# Side-chain replacements in a minibinder against the ribonuclease VapC

The target was the bacterial ribonuclease VapC: MVLVDTSIWIDFLQHPASQHADRLEDLIREHNRATVCGIILQEVLQGIRDRRSYTAAKERLTNLPYLDMNMQVYLEAASLYRSLRAQGITVPSADTSIAALAILNRIPLYTRDRHFGVIAELGGLVLYS

The starting design was an 80-residue helical minibinder: GEEAEERAEALRQDILLLKLDALQQVAQTDQEIERKRREIGSEAEFERVKAALEADLEAFLRDIDARKAEVQRRLREVEQ

Co-folded model of the target and the binder:
């Protein structure tokens, strides 16, 4: 299983001929290895302006394997955020929540967002390559 | 111009919908395989049914790939 971040989904939906879109399609074809969470679904779907595309994406993305946030995920996210702040680094709270989810589920995160590279340097987060 | 960009956007939409169809078919096939795993007691029979479902999925995805490649070709022509 691979947690697929908003940045990769945006490439898939907005740049469907791109290499990142092709790699995501390969993950899906390898027995539906792509998974999402609520934050990622919200960020992806809120950015789709075309009504038909929104409806199609919503129907299909909600059938993907889905990872729920719980208290333990948010406690881990807070810990990650505090560790980065101790090094003088600030990343969005959504990013530490997504990273914590991937860490606690022991799966890699597929992303183009550089913030996750910084988070991965703390250890625990594995980036899909 | 404006008409070329409208054609390009329509072609990008076609690619998007084809990718979403592939995503849905993979998910549906995985669900059907899991249902058959619970229904079929014989391992040999289950493996035969699973192989048939995977072959059907592969054929579906090959058709999607062919249609997507044609749309991608047309999109490159418009964007030149």

The site on VapC was mostly helical. Hydrophobic residues, including Trp9, Phe12, Leu13 and Ile28, lay alongside the charged Asp22, Glu25, Arg29 and Arg60 and a loop containing His15, Pro16 and Ala17. The binder faced this surface with its first and second helices.

All structures and outcomes described here are computed predictions, unverified by experiment. Each design was built on, and compared with, the best one so far, called the parent sequence.

## Design 1: A59G

With A59G in the binder, predicted affinity held. Neither alanine nor glycine at this second-helix position made steady contact with VapC, and the replacement was not kept.

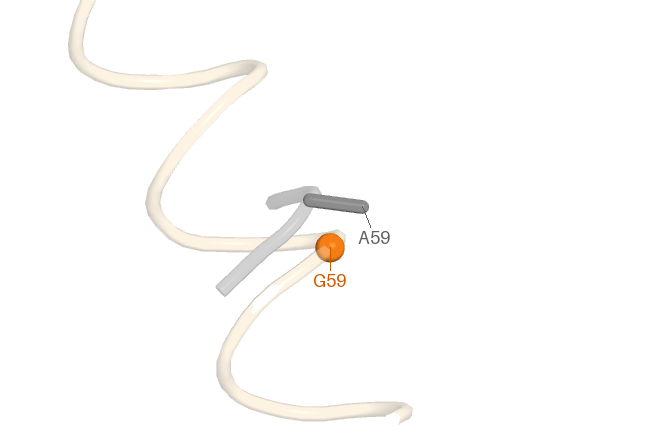
A59G, with no target residue near enough to draw; close-ups show old side chains in gray, new ones in orange and target residues in blue. These views use one predicted model apiece and draw its polar contacts as dashes; some don't hold up in repeat predictions, and the text doesn't count them.

## Design 2: D65N

Making D65N lowered predicted binding. Asp65, on the second helix, had formed a salt bridge with target Arg29. Asparagine has a similar shape but no charge, which may explain the loss, although the variant could not be placed reliably on VapC.

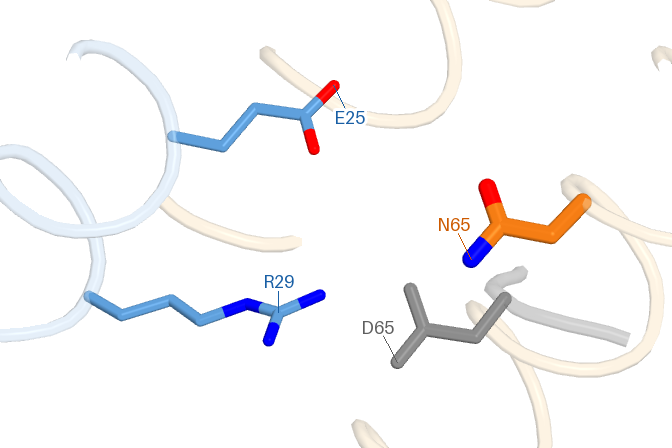
D65N beside target Glu25 and Arg29.

## Design 3: D65R

In the D65R variant, the binder's modelled hold was much weaker. No dependable pose emerged, but in the parent's arrangement the replacement would have turned attraction to target Arg29 into repulsion. Asp65 stayed.

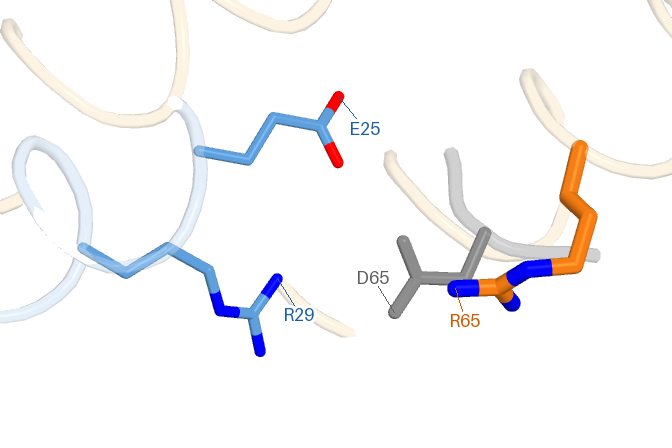
D65R beside target Glu25 and Arg29.

## Design 4: K19H

The K19H change hurt predicted binding. Lys19, on the first helix, had rested against target Phe12 and Glu25, hydrogen-bonded to the Pro16 backbone and formed a salt bridge with Asp22. The shorter, mostly neutral histidine probably could not reproduce that combination, though its pose was uncertain.

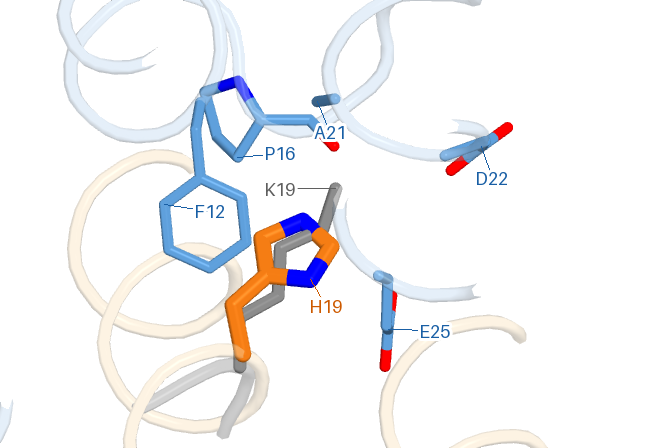
K19H, laid onto the parent's pose, near target Phe12, Pro16, Asp22 and Glu25.

## Design 5: L16F, K19Q and L23M

Together, L16F, K19Q and L23M seemed to leave predicted affinity intact. On the first helix, Phe16 extended leucine's contact with target Leu13 to Trp9, Phe12 and Leu61. Gln19 retained only target Phe12, while Met23 kept Ile28 and Leu64 but exchanged Trp9 for Asn32. New packing may have offset the lost polar bonds. None of the replacements was kept.

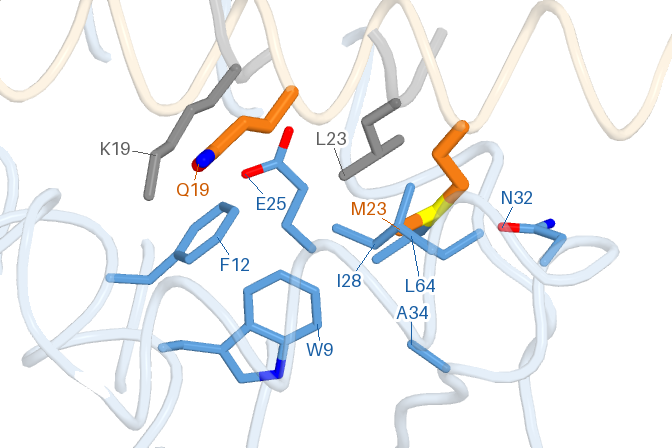
L23M and K19Q among target Trp9, Phe12, Glu25, Ile28, Asn32 and Leu64.

## Design 6: L16H

The L16H variant was expected to lose affinity. Leu16 had lain against target Leu13, and a compact polar ring may have covered that hydrophobic side chain poorly. The model offered no reliable pose to confirm this.

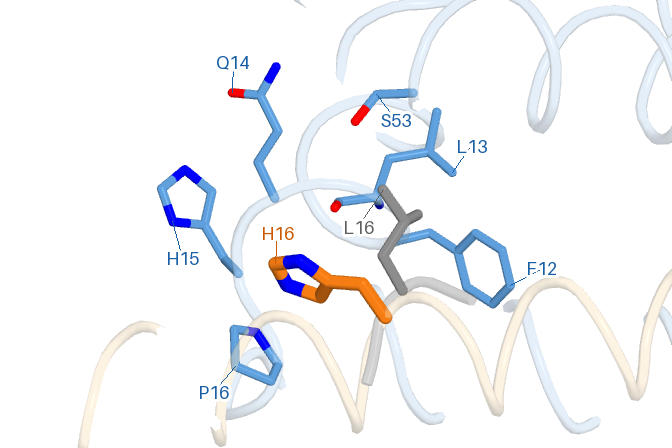
L16H near target Phe12, Leu13, Pro16 and Ser53.

## Design 7: Q72F

When Q72F was put into the binder, predicted affinity rose. Gln72, on the second helix, had made no steady contact, whereas phenylalanine reached target Ala17. The ring probably added a nonpolar contact with the loop. Meanwhile, binder Leu23 traded target Leu64 for Phe12. This design became the parent sequence.

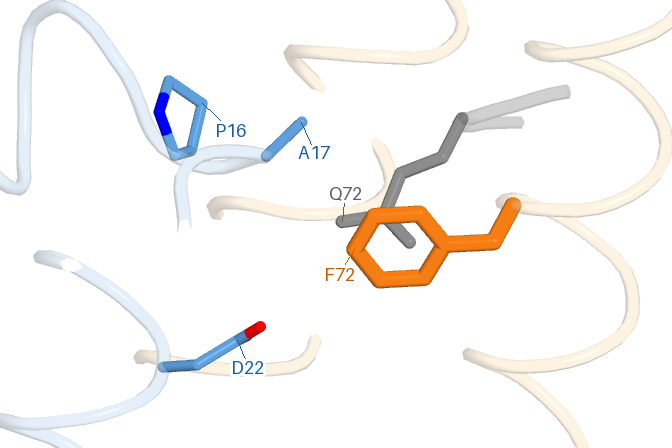
Q72F near target Pro16, Ala17 and Asp22.

## Design 8: K19R

With K19R, computed binding stayed put. Arginine hydrogen-bonded to the target backbone at Phe12 as well as Pro16, and formed a salt bridge with Glu25 in place of Asp22. However, binder Leu16 and Leu20 both lost contact with target Phe12, so gains and losses may have cancelled. The parent was retained.

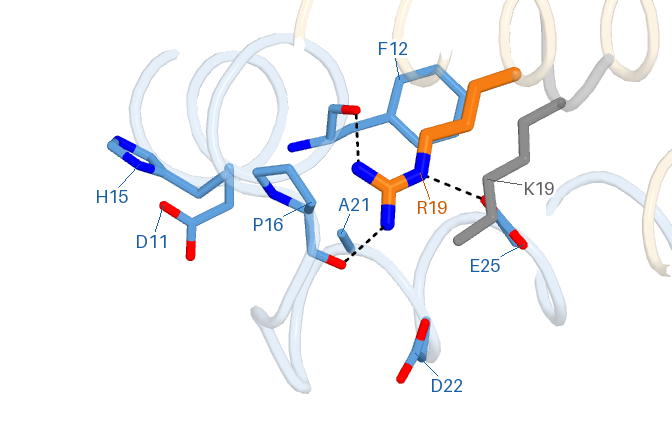
K19R among target Phe12, Pro16, Asp22 and Glu25.

## Design 9: I15M, K19R and A27S

In the variant combining I15M, K19R and A27S, all on the first helix, the predicted hold was stronger. Met15 kept isoleucine's contact with target Pro16 but lost Ala17. Arg19 bonded to the backbone of target Phe12, His15 and Pro16 and paired with Glu25. Ser27 only grazed target Asn63, which alanine had contacted, and Asn32.

K19R alone had been neutral, so the gain apparently needed at least one of its companions. All three entered the parent sequence.

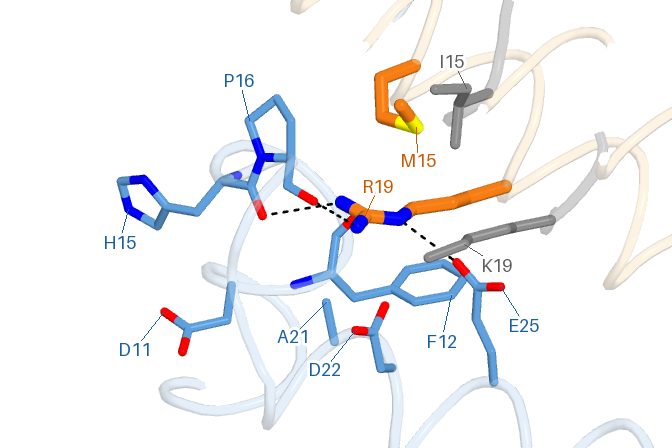
K19R and I15M near target Phe12, His15, Pro16 and Glu25.

## Design 10: R19N

The R19N change badly hurt predicted binding. Asparagine still touched target Phe12, but the backbone hydrogen bonds and the Glu25 salt bridge disappeared. It was probably too short to span the loop and the acidic residues, and it supplied little packing in return.

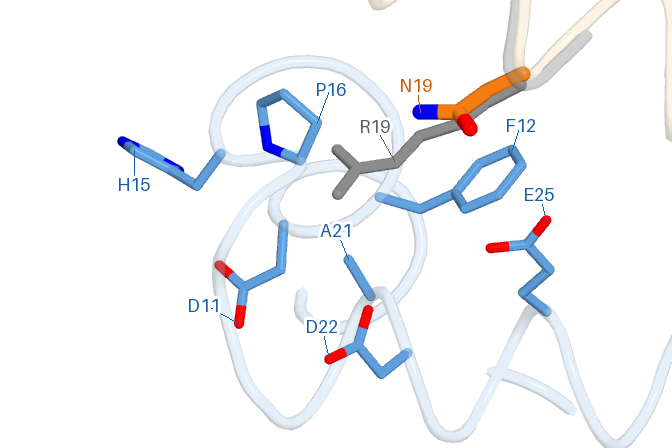
R19N near target Phe12, His15, Pro16 and Glu25.

## Design 11: Q13M, L20Y and L61D

Q13M, L20Y and L61D together seemed to diminish predicted affinity greatly. In the parent, Gln13 had hydrogen-bonded to target Asp50, Leu20 had nestled among target Leu13, Ala56, Ala57 and Arg60, and Leu61 had leaned on target Arg29. Methionine would forfeit the hydrogen bond, tyrosine might crowd the hollow, and aspartate would remove a nonpolar surface. The pose was unreliable, and no single replacement could be blamed.

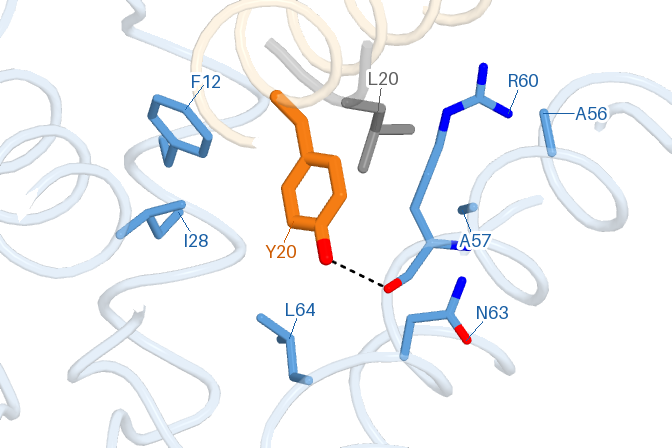
L20Y among target Phe12, Ala56, Ala57 and Arg60.

## Design 12: F72E

The F72E variant was predicted to lose a great deal of affinity. Phe72 had covered target Pro16 and Ala17, whereas glutamate merely brushed Pro16. Together with Q72F, this suggested that the loop suited a broad nonpolar face better than a polar side chain.

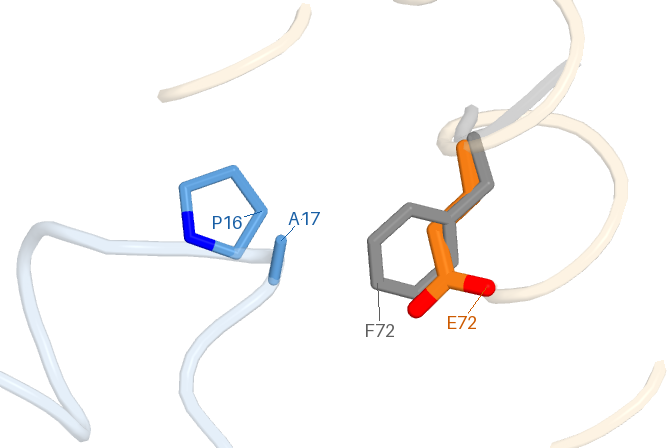
F72E beside target Pro16 and Ala17.

## Design 13: K68W

When K68W was introduced, modelled affinity fell. Lys68, on the second helix, had formed a salt bridge with target Glu25, despite sitting near the like-charged Arg29. Tryptophan touched target Pro16 instead, and binder Asp65 ended up close to Glu25. The new packing apparently did not repay the poorer charge balance.

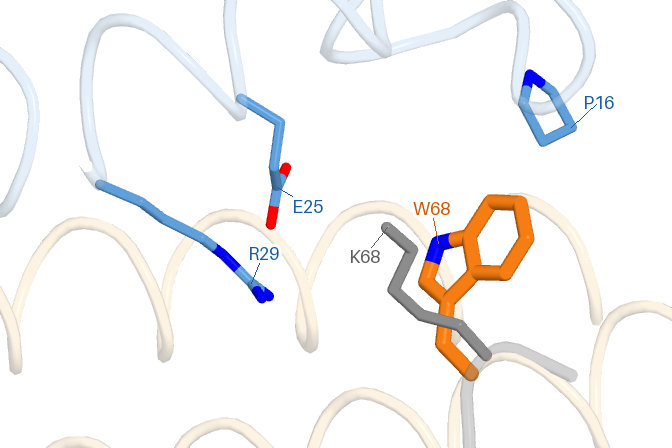
K68W near target Pro16, Glu25 and Arg29.

## Design 14: L17R

Making L17R reduced predicted binding. Leu17, on the first helix, had only skimmed target Arg52 and Ala56, and arginine skimmed Arg52 alone. Like charges may have mattered, as may the loss of binder Gln13's hydrogen bond to target Asp50, but such light contacts gave no firm explanation.

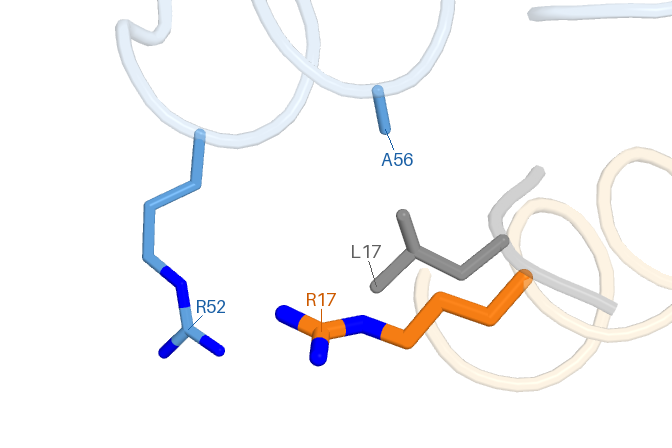
L17R beside target Arg52 and Ala56.

## Design 15: R19I, Q24T and D65R

In the variant with R19I, Q24T and D65R, the computed hold was about unchanged. Ile19 replaced arginine's polar bonds with packing against target Phe12, Leu24, Glu25 and Ile28. Thr24 lost glutamine's hydrogen bond to target Arg60, and Arg65 had no steady partner.

The binder also shifted on VapC, which may explain why D65R, so damaging alone in the predictions, was tolerated here. The parent was retained.

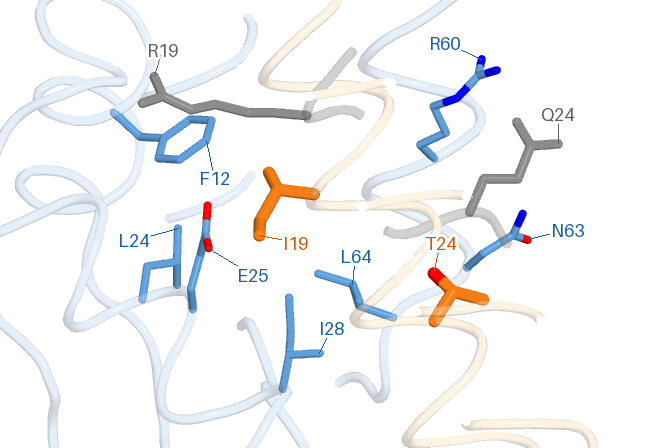
R19I and Q24T near target Phe12, Leu24, Glu25, Ile28 and Arg60.

## Design 16: L16D

The L16D change severely hurt modelled binding. Leucine had touched target Leu13 and Ser53, and aspartate kept only Leu13. A short, negatively charged side chain was probably costly to bury there. Binder Arg19 also lost its bond to the target His15 backbone.

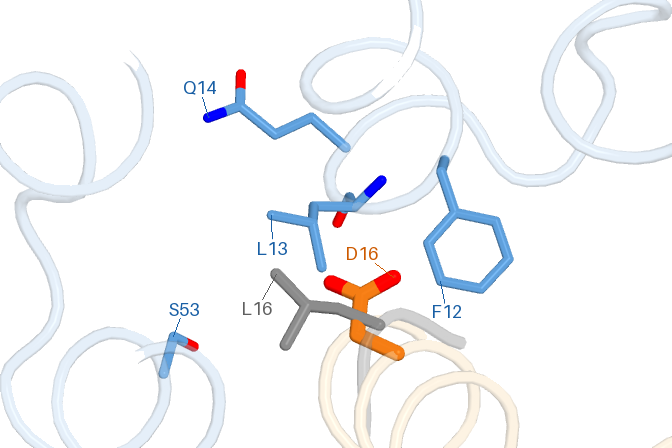
L16D near target Phe12, Leu13 and Ser53.

## Design 17: L16R

L16R seemed to enhance predicted affinity. Arginine preserved both of leucine's contacts and added hydrogen bonds to target Ser53 and the Leu13 backbone, while binder Leu20 regained target Phe12. Unlike aspartate or histidine, arginine has a long aliphatic stem, which probably did the packing while its tip reached polar partners. This design became the parent sequence.

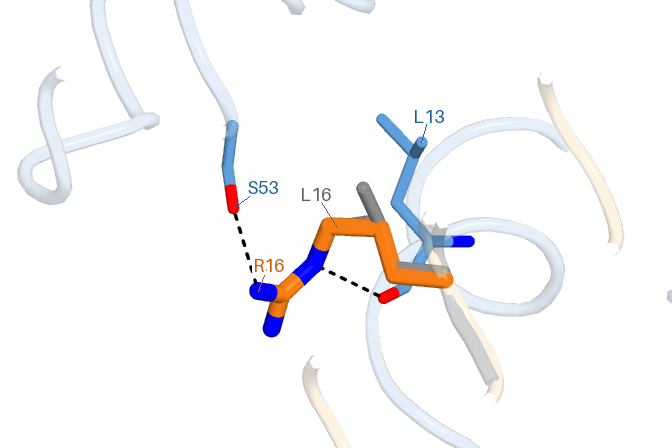
L16R beside target Leu13 and Ser53.

## Design 18: M15I

The M15I variant, restoring the starting residue, was expected to lose affinity. Both side chains touched target Pro16, but with isoleucine, binder Arg19 lost its bond to target His15, Leu20 lost Phe12, and Phe72 lost Ala17. Flexible methionine may have let its neighbours settle better than the branched isoleucine did.

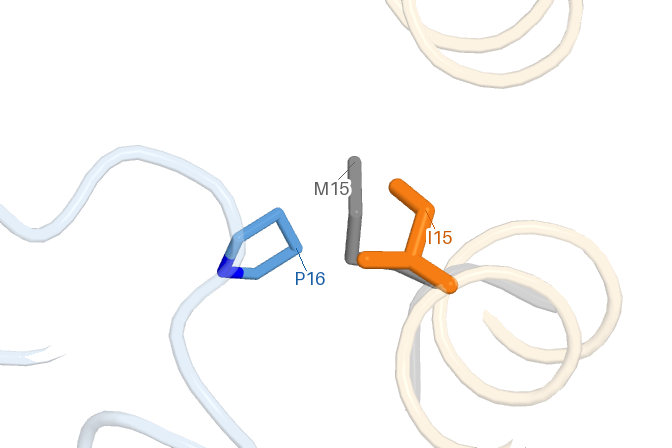
M15I beside target Pro16.

## Design 19: R19N

When R19N was put into the parent now carrying Arg16, predicted affinity fell sharply. Asparagine kept its packing and backbone bond with target Phe12, but lost His15, Pro16 and the salt bridges to Asp22 and Glu25. Again, its reach appeared too short.

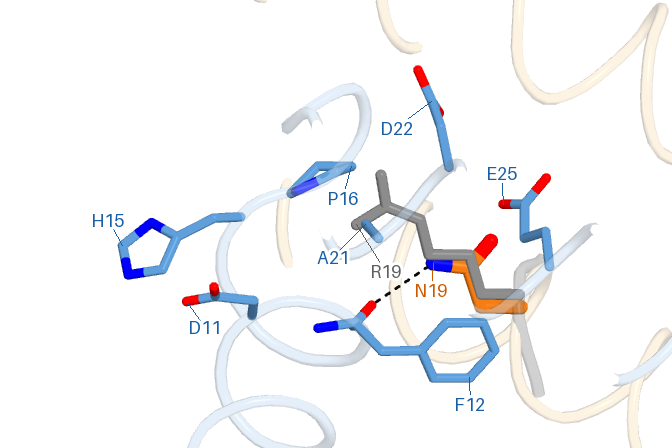
R19N near target Phe12, His15, Pro16, Asp22 and Glu25.

## The final design

The best overall was design 17, which carried I15M, L16R, K19R, A27S and Q72F. Its interface was confidently modelled, and it was predicted to bind far better than the starting design.

Final sequence: GEEAEERAEALRQDMRLLRLDALQQVSQTDQEIERKRREIGSEAEFERVKAALEADLEAFLRDIDARKAEVFRRLREVEQ

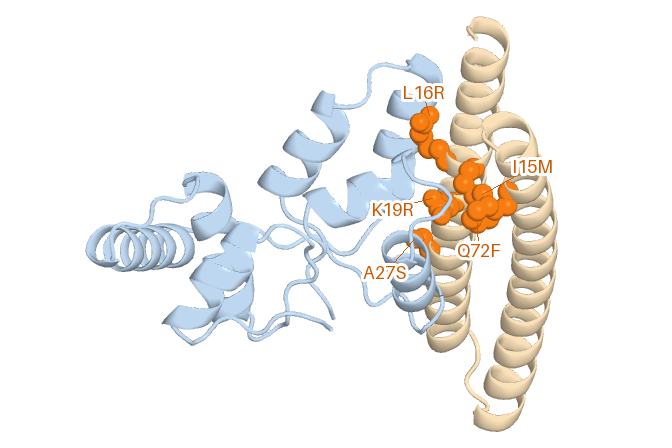
The final complex, with VapC in pale blue, the binder in pale orange and side chains that differ from the start as orange spheres.

## What VapC wants from a binder

The predictions favored long side chains on the first helix that both packed and made polar bonds. Arginine at binder position 16 joined target Leu13 and Ser53, and arginine at 19 linked the target backbone at Phe12, His15 and Pro16 to Asp22 and Glu25, although it was no better than lysine when introduced alone. Target Pro16 and Ala17 favored nonpolar cover, supplied by binder Phe72 and, at Pro16, by Met15.

Binder Leu20 and Leu23 formed the hydrophobic centre around target Phe12, though neither was varied alone. Around them, the favored design paired binder Asp65 with target Arg29, Lys68 with Glu25, and Asp21 with Arg60.

The predictions disfavored aspartate or histidine at binder position 16, asparagine or histidine at 19, isoleucine at 15, arginine at 17 and glutamate at 72. They also argued against giving up the charge pairs at 65 and 68 while the binder stayed in this pose.